The binder covers a surface of the ribosome maturation factor RimM made of several strands and the loops around them. Nonpolar side chains lie across the strands, with acidic residues at their edge. The starting design, a 75-residue minibinder, meets this surface with its N-terminal loop, first helix and third helix.

Target sequence: MEISDLISIGVIKKVIGNGGIISAIPDTSFPEDFLTIPEVFIVFPDETVRFETIDTIELKNKKYLIKFMNVNSKKEAQQMINAHIMIAEDMLPPLKEDEYYPIQFVEYEVHTKTGEFVGIVSDILSTAGQEILIIPKEDKEIMIPFCDAFIEKVDNENKKIVINPIEGLLDAY

Starting binder sequence: GYYGNGLYDDPREMAEAVLEDFLDEAADFPGFELSADDAAFLANLDFDAIPSENEHYAVKLRIAAILRRLRRERQ

Predicted starting complex, target first:
Amino acid sequence: MEISDLISIGVIKKVIGNGGIISAIPDTSFPEDFLTIPEVFIVFPDETVRFETIDTIELKNKKYLIKFMNVNSKKEAQQMINAHIMIAEDMLPPLKEDEYYPIQFVEYEVHTKTGEFVGIVSDILSTAGQEILIIPKEDKEIMIPFCDAFIEKVDNENKKIVINPIEGLLDAY
Amino acid sequence: GYYGNGLYDDPREMAEAVLEDFLDEAADFPGFELSADDAAFLANLDFDAIPSENEHYAVKLRIAAILRRLRRERQ
């Protein structure tokens, strides 16, 4: 397969942390369309090509955050800086219906696991690697990271999220 | 699933990542002004001095609140 038969979807620019995560600037008008691709070609500036399997991919603040299955250290990830992430044209995935969009949680009720009503999600703040639920409280906002450490259950049928907060999590900003 | 946050299991790495988001976006919005309290917080931030995972979450959320204000003012 020649490089001319590949479509660029992003360029790797940064290494995040020590576990092999990279940050890439999207090279497409619809970066959301590529969040479910299972595999990519990595094309280096010297035109060397590697085939990589995606473990996780997220789009945060207009950047891809990607963990490749077999890239497990900062040193390995650093070797990929300035490489292009490319796919073959026939690898374009359809949009999956079961993908969640952060905005879907707006208007969900938030309760603690002990039953205390916290509030209603008014917005989602997207950050690198994590979504944050925004819940208005008077003239301030409660901020709840949407992650396994704090999210006990999501009940889409009843538009309800149950959280298990740590001390101070419900403080407003 | 998405809830697993496999990209960032380490609260320190999460906090460093949100700081990087803020710095990148502030560079593109030079009119954004930090409050005196936020400027002091960021100037004195030392991730090596933060002793626990819970305190790293608190630092992350403090930075996220600054980032949220930046994004609202930019719109």

Every structure and binding outcome here is computed, and none has been measured. Each mutant is made from the reference, the best design so far, and compared with it.

## Mutant 1: Y8D/R72A

Y8D/R72A is predicted to be tolerated, and the starting design remains the reference. In the binder's N-terminal loop, Tyr8 rests against target Ala128 and Gly129, whereas Asp8 lies near target Asp148, a pairing of like charges. On the third helix, Ala72 gives up the salt bridge that Arg72 makes with target Glu141. Both changes look unfavorable, so the contacts do not explain the even result, although the binder does settle into a different position.

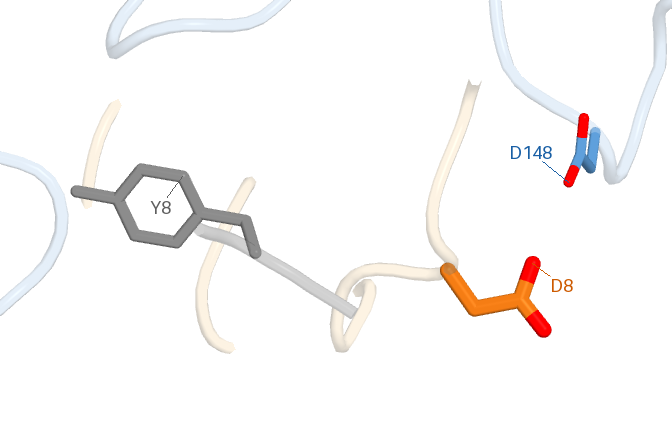
Y8D near target Asp148, with the old binder laid onto the new pose; in the close-ups the old side chain is gray, the new one orange and target residues blue. Dashes in these pictures mark polar contacts in a single prediction; the text follows the consensus of the predictions, so the two can differ.

## Mutant 2: L7M/E20Q

L7M/E20Q ranks about level with the reference and is not kept. Binder Leu7 lies against target Gly129, while the more flexible Met7 only grazes target Lys62. Position 20, on the first helix, makes no lasting contact as either glutamate or glutamine. Neither substitution appears to disturb anything this complex depends on.

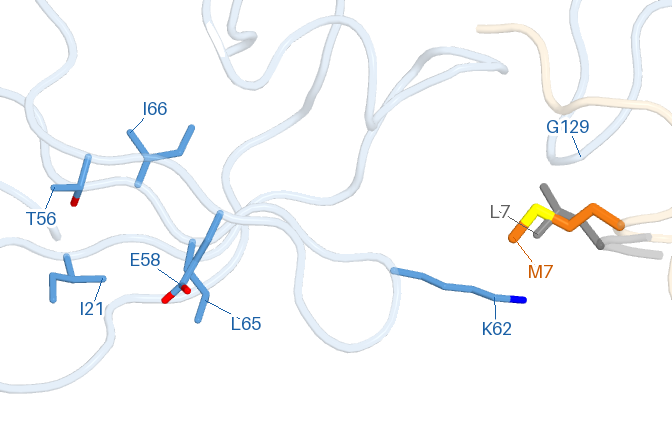
L7M, with target residues including Lys62 and Gly129.

## Mutant 3: M14Q

With M14Q, predicted binding is essentially unchanged, so the reference stays. Met14, on the binder's first helix, leans on target Gln130, and Gln14 forms a hydrogen bond with the same residue. An amide suits this polar partner, but the exchange of packing for a hydrogen bond seems to be an even one.

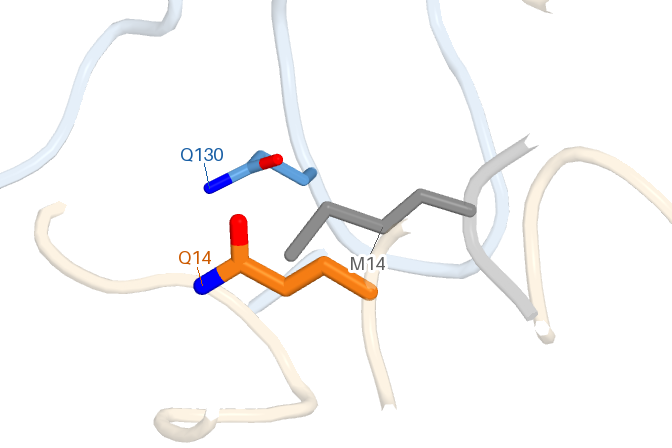
M14Q beside target Gln130.

## Mutant 4: E13H

E13H is predicted to be tolerated, without displacing the reference. Neither Glu13 nor His13 on the first helix keeps a consistent contact with the target. The binder moves somewhat, but removing this negative charge makes little difference, as might be expected for a side chain outside the interface.

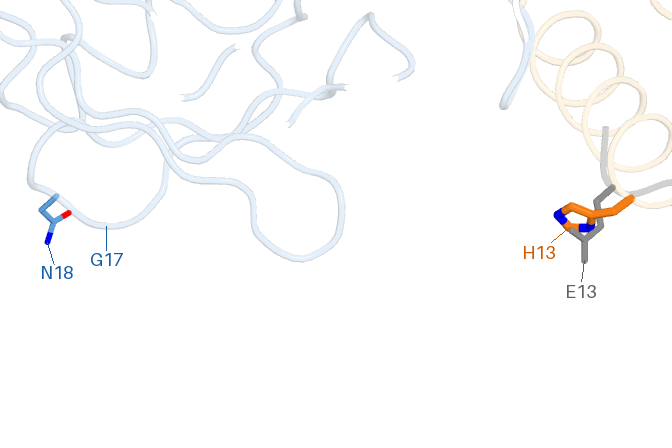
E13H, with target Gly17 and Asn18.

## Mutant 5: D21E/L61A

D21E/L61A is predicted to weaken binding and is set aside. Asp21, on the first helix, touches target Ala128 and hydrogen-bonds to its backbone. Glu21 keeps that bond but lies against Thr127. On the third helix, Leu61 covers target Met143, Pro145 and Tyr173, while the much smaller Ala61 only skims Met143 and Tyr173. Binder Arg62 gains contact with Tyr173, and binder Tyr8 leaves Gly129. Lost nonpolar packing is a plausible cause, but this mutant cannot apportion the cost between its substitutions.

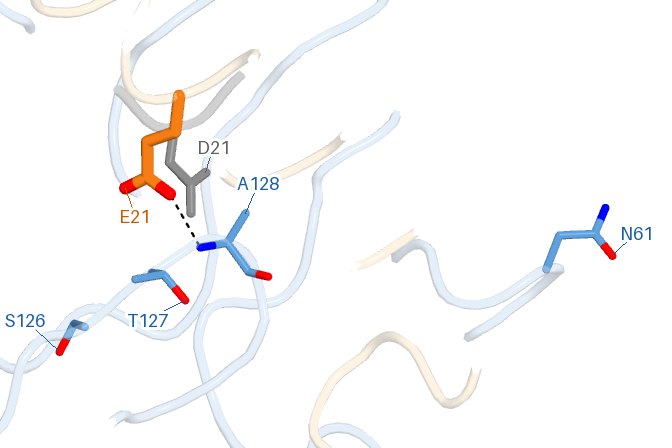
D21E, with target Asn61, Ser126, Thr127 and Ala128.

## Mutant 6: A64V

A64V is predicted to be advantageous and becomes the new reference. Ala64, on the third helix, scarcely reaches target Leu125, Ile132 and Met143. The branched valine sits against all of them, and probably helps by filling space over this hydrophobic patch.

Contacts also change farther away. Binder Tyr3 gains contact with target Cys147 and a backbone hydrogen bond to Asp148, and binder Leu7 meets target Pro26. Meanwhile, binder Tyr8 leaves Gly129 and binder Arg71 leaves Leu125.

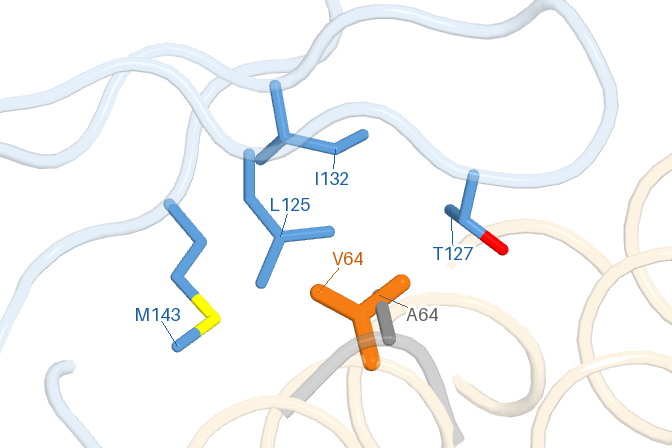
A64V among target Leu125, Thr127, Ile132 and Met143.

## Mutant 7: D21E

On its own, D21E ranks far worse than the Val64 reference and is rejected. In this reference, binder Asp21 hydrogen-bonds to both target Thr127 and the backbone of Ala128. Glu21 retains the backbone bond but merely touches Thr127. Binder Val64 slips from Leu125 and Ile132 toward Thr127, and the backbone of binder Met14 loses its bond to Gln130.

The charge is unchanged, so length is the likely problem: an extra methylene seems to spoil the fit against this target loop. D21E could therefore account for the loss in mutant 5 as well.

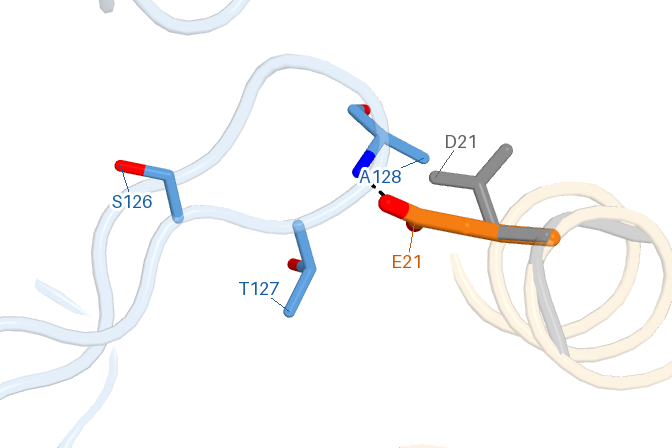
D21E beside target Ser126, Thr127 and Ala128, with the old binder laid onto the new pose.

## Mutant 8: M14T/N54R

The pair M14T/N54R is predicted to be damaging, so the reference holds. Binder Met14 contacts target Gln130 through both its side chain and a backbone hydrogen bond, but the shorter Thr14 hardly reaches it. On the third helix, Arg54 preserves the contact of Asn54 with target Ile166 and adds a hydrogen bond to the Glu167 backbone.

The binder also repositions. Its Tyr3 loses Phe146 and the bonds to Asp148, while its Leu7 moves onto that target loop. The rearrangement may outweigh the new bond, though neither substitution can be singled out.

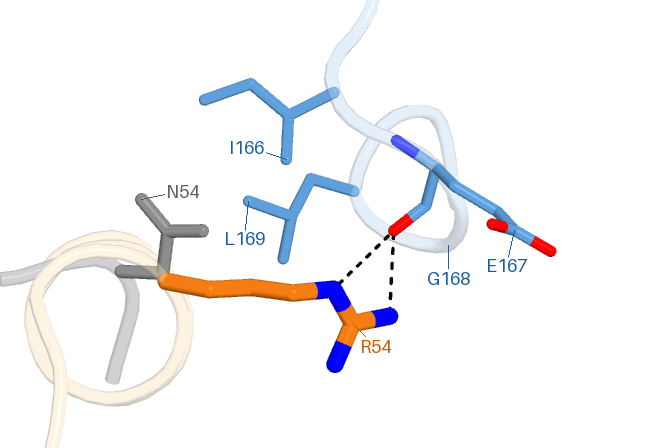
N54R, with target Ile166, Glu167, Gly168 and Leu169.

## Mutant 9: G4M/V64M

G4M/V64M ranks worse and is not carried forward. Binder Gly4 only brushes the target, whereas Met4 lies against Cys147 and Asp148. Met64 keeps Leu125 and Ile132 but trades Met143 for Thr127. Binder Tyr2 picks up target Phe146 and Ile151, while Tyr3 turns to Phe30, giving up Phe146, Cys147 and its backbone pairing with Asp148. The added bulk may displace the N-terminal loop, fit the hydrophobic patch less well, or both.

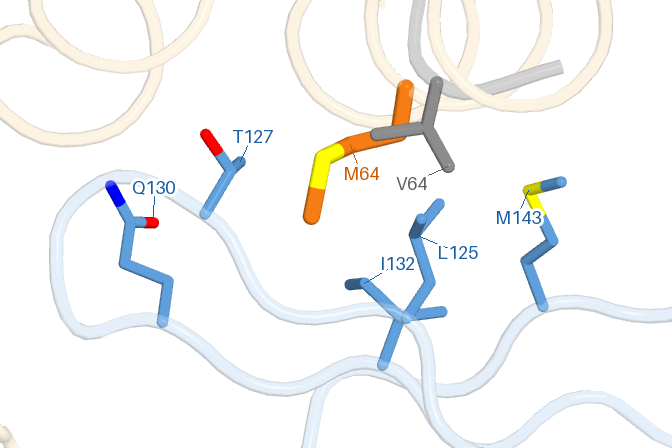
V64M among target Leu125, Thr127, Gln130, Ile132 and Met143.

## Mutant 10: L7M

This time L7M is predicted to weaken binding, and Leu7 is retained. In the current reference, binder Leu7 rests on target Pro26. Met7 finds no stable partner, and binder Tyr3 loses its backbone pairing with Asp148. The same substitution was tolerated alongside E20Q in mutant 2, when Leu7 lay against Gly129, which suggests that its cost depends on how the loop is seated.

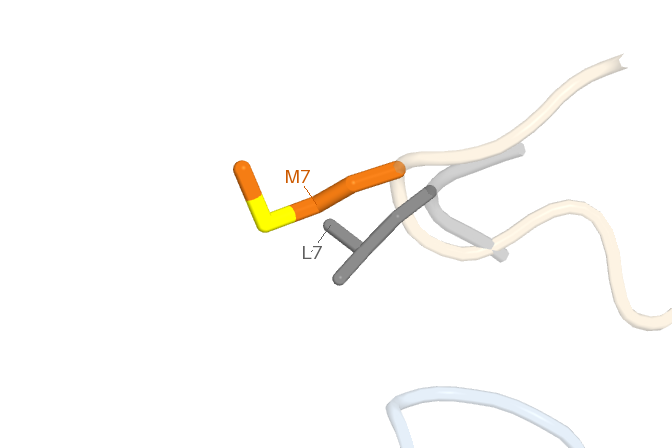
L7M with the old binder laid onto the new pose, and no target residue close enough to be drawn.

## Mutant 11: Y8G

Y8G is predicted to be strongly damaging and is dropped. Binder Tyr8 touches target Ala128, a contact that glycine cannot maintain. The binder shifts, and although its Tyr57 gains Ile166, its Tyr3 loses Phe146, Cys147 and the backbone pairing with Asp148. Aspartate was tolerated here in mutant 1, on a different background, so the ring may not be essential. Glycine's backbone freedom may instead loosen the whole loop.

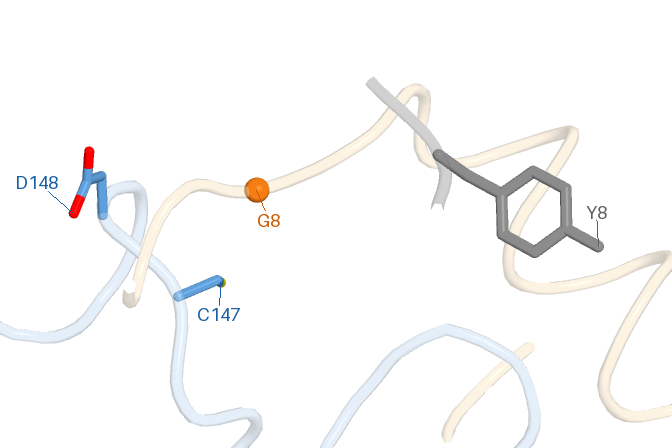
Y8G, with target Cys147 and Asp148 and the old binder laid onto the new pose.

## Mutant 12: G1R

G1R ranks far worse, leaving the reference in place. The binder's Gly1 makes only glancing contact with target Asp98 and Asp148. Arg1 forms a salt bridge with target Glu99, but binder Tyr3 loses Cys147 and its hydrogen bonds to Asp148. The attractive new charge pair may draw the N-terminus away from a more valuable attachment.

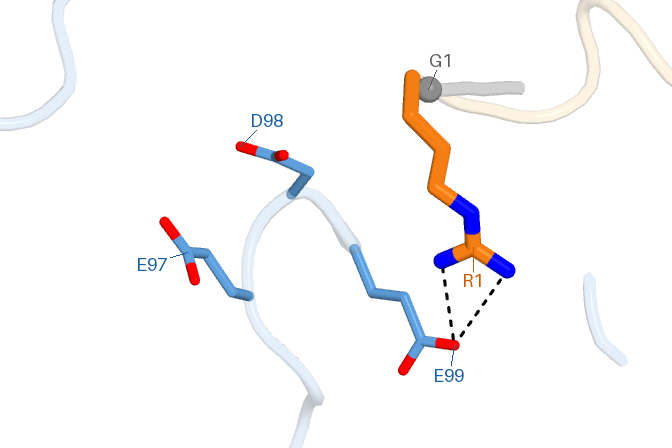
G1R, with target Glu97, Asp98 and Glu99.

## Mutant 13: K60M/V64A

K60M/V64A is predicted to strengthen binding and takes over as the reference. On the third helix, Lys60 hydrogen-bonds to target Gln130 and lies against Pro145. Met60 keeps only the proline contact, and the restored Ala64 again just skims Leu125, Ile132 and Met143. Binder Gly4 takes over the backbone pairing with Asp148 from Tyr3, which also leaves Cys147. Binder Leu7 regains Gly129, and Met14 loses its backbone bond to Gln130.

Because position 64 has reverted, this mutant is simply the starting design with K60M, which points to methionine as the source of the gain. It offers a reach similar to lysine's without a charge, which probably suits the nonpolar surroundings of Pro145.

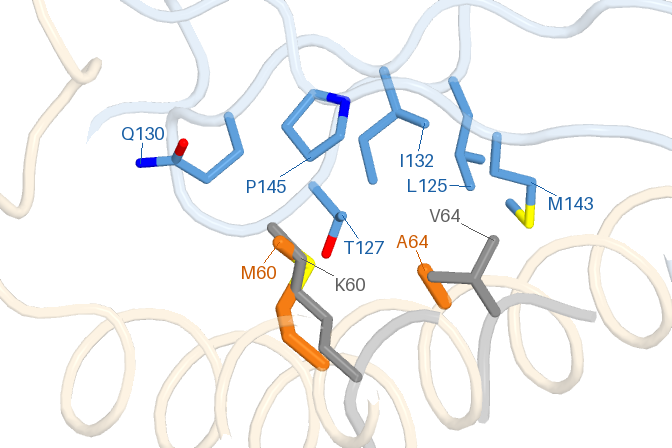
K60M/V64A, with target Leu125, Thr127, Gln130, Ile132, Met143 and Pro145.

## Mutant 14: L61A/R72Y

Predicted binding falls sharply with L61A/R72Y, and the Met60 reference is kept. Binder Leu61 covers target Ile132, Met143 and Pro145, whereas Ala61 reaches only Met143 and Tyr173. Tyr72 forfeits the salt bridge to Glu141 and finds no replacement. As the binder moves, its Tyr57 and Arg62 gain contacts, but Tyr2 and Tyr3 lose backbone bonds to Asp148 and Tyr3 leaves Ile151. Losing Arg72 was tolerated in mutant 1, so L61A is the likelier cause, although it is never tested alone.

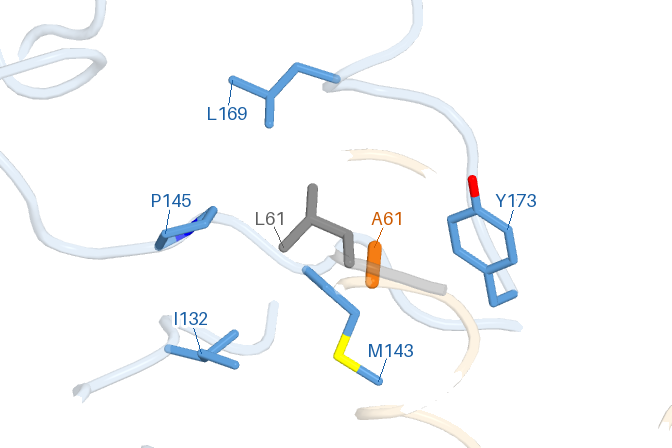
L61A, with target Ile132, Met143, Pro145, Leu169 and Tyr173.

## Mutant 15: Y8F/A65R

Y8F/A65R is predicted to be tolerated but does not replace the reference. Binder Phe8 keeps the contact of Tyr8 with target Lys62 and exchanges Ala128 for Gly129, so the hydroxyl appears dispensable. On the third helix, Arg65 lies against Met143 and Tyr173 as Ala65 does, presumably through its aliphatic stem. Binder Gly1, Tyr2 and Gly4 lose backbone bonds to Asp148, perhaps offset by Tyr3 meeting target Tyr100 and Arg68 meeting Met143.

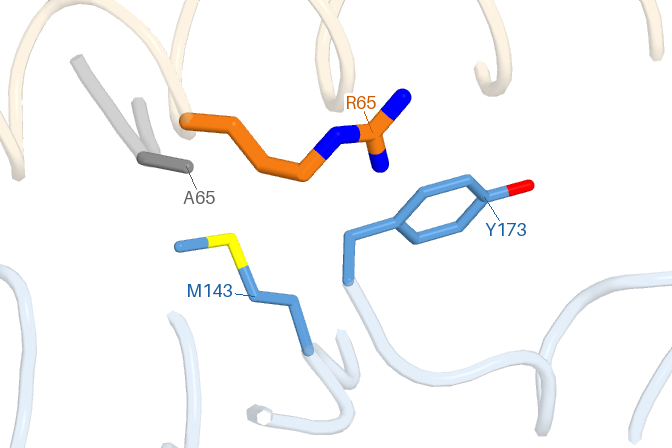
A65R beside target Met143 and Tyr173.

## What the target wants

The best design overall is mutant 13. It differs from the start only by K60M, yet ranks far better, and its interface is predicted with confidence.

Final binder sequence: GYYGNGLYDDPREMAEAVLEDFLDEAADFPGFELSADDAAFLANLDFDAIPSENEHYAVMLRIAAILRRLRRERQ

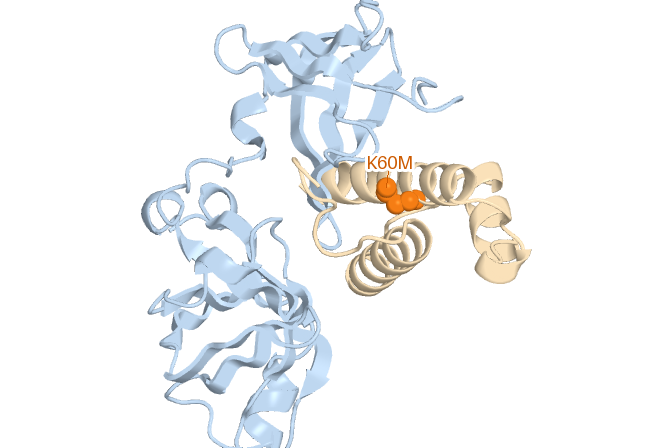
The whole final complex, with the target pale blue, the binder pale orange and the side chain that differs from the start as orange spheres.

The predictions favor a third helix that presents nonpolar side chains to target Ile132, Met143 and Pro145, with methionine at binder position 60 and probably leucine at 61. Valine at 64 helps alongside Lys60 but is untested with Met60. Beside this patch, binder Tyr57 covers Ala149 and Phe150, and binder Arg68 pairs with Asp123 and Glu141, though neither is varied. Binder position 21 favors the short aspartate, which hydrogen-bonds to Thr127 and the Ala128 backbone.

The binder's N-terminal loop is modelled holding target Asp148 through its backbone, with Tyr3 against Phe146 and Ile151. The predictions favor keeping Gly1, Leu7 and probably Gly4, with tyrosine or phenylalanine at 8, while binder positions 13 and 20 appear permissive. They argue against glutamate at 21, glycine at 8, arginine at 1 and, less firmly, alanine at 61, and against new contacts that come at the price of unseating the N-terminal loop.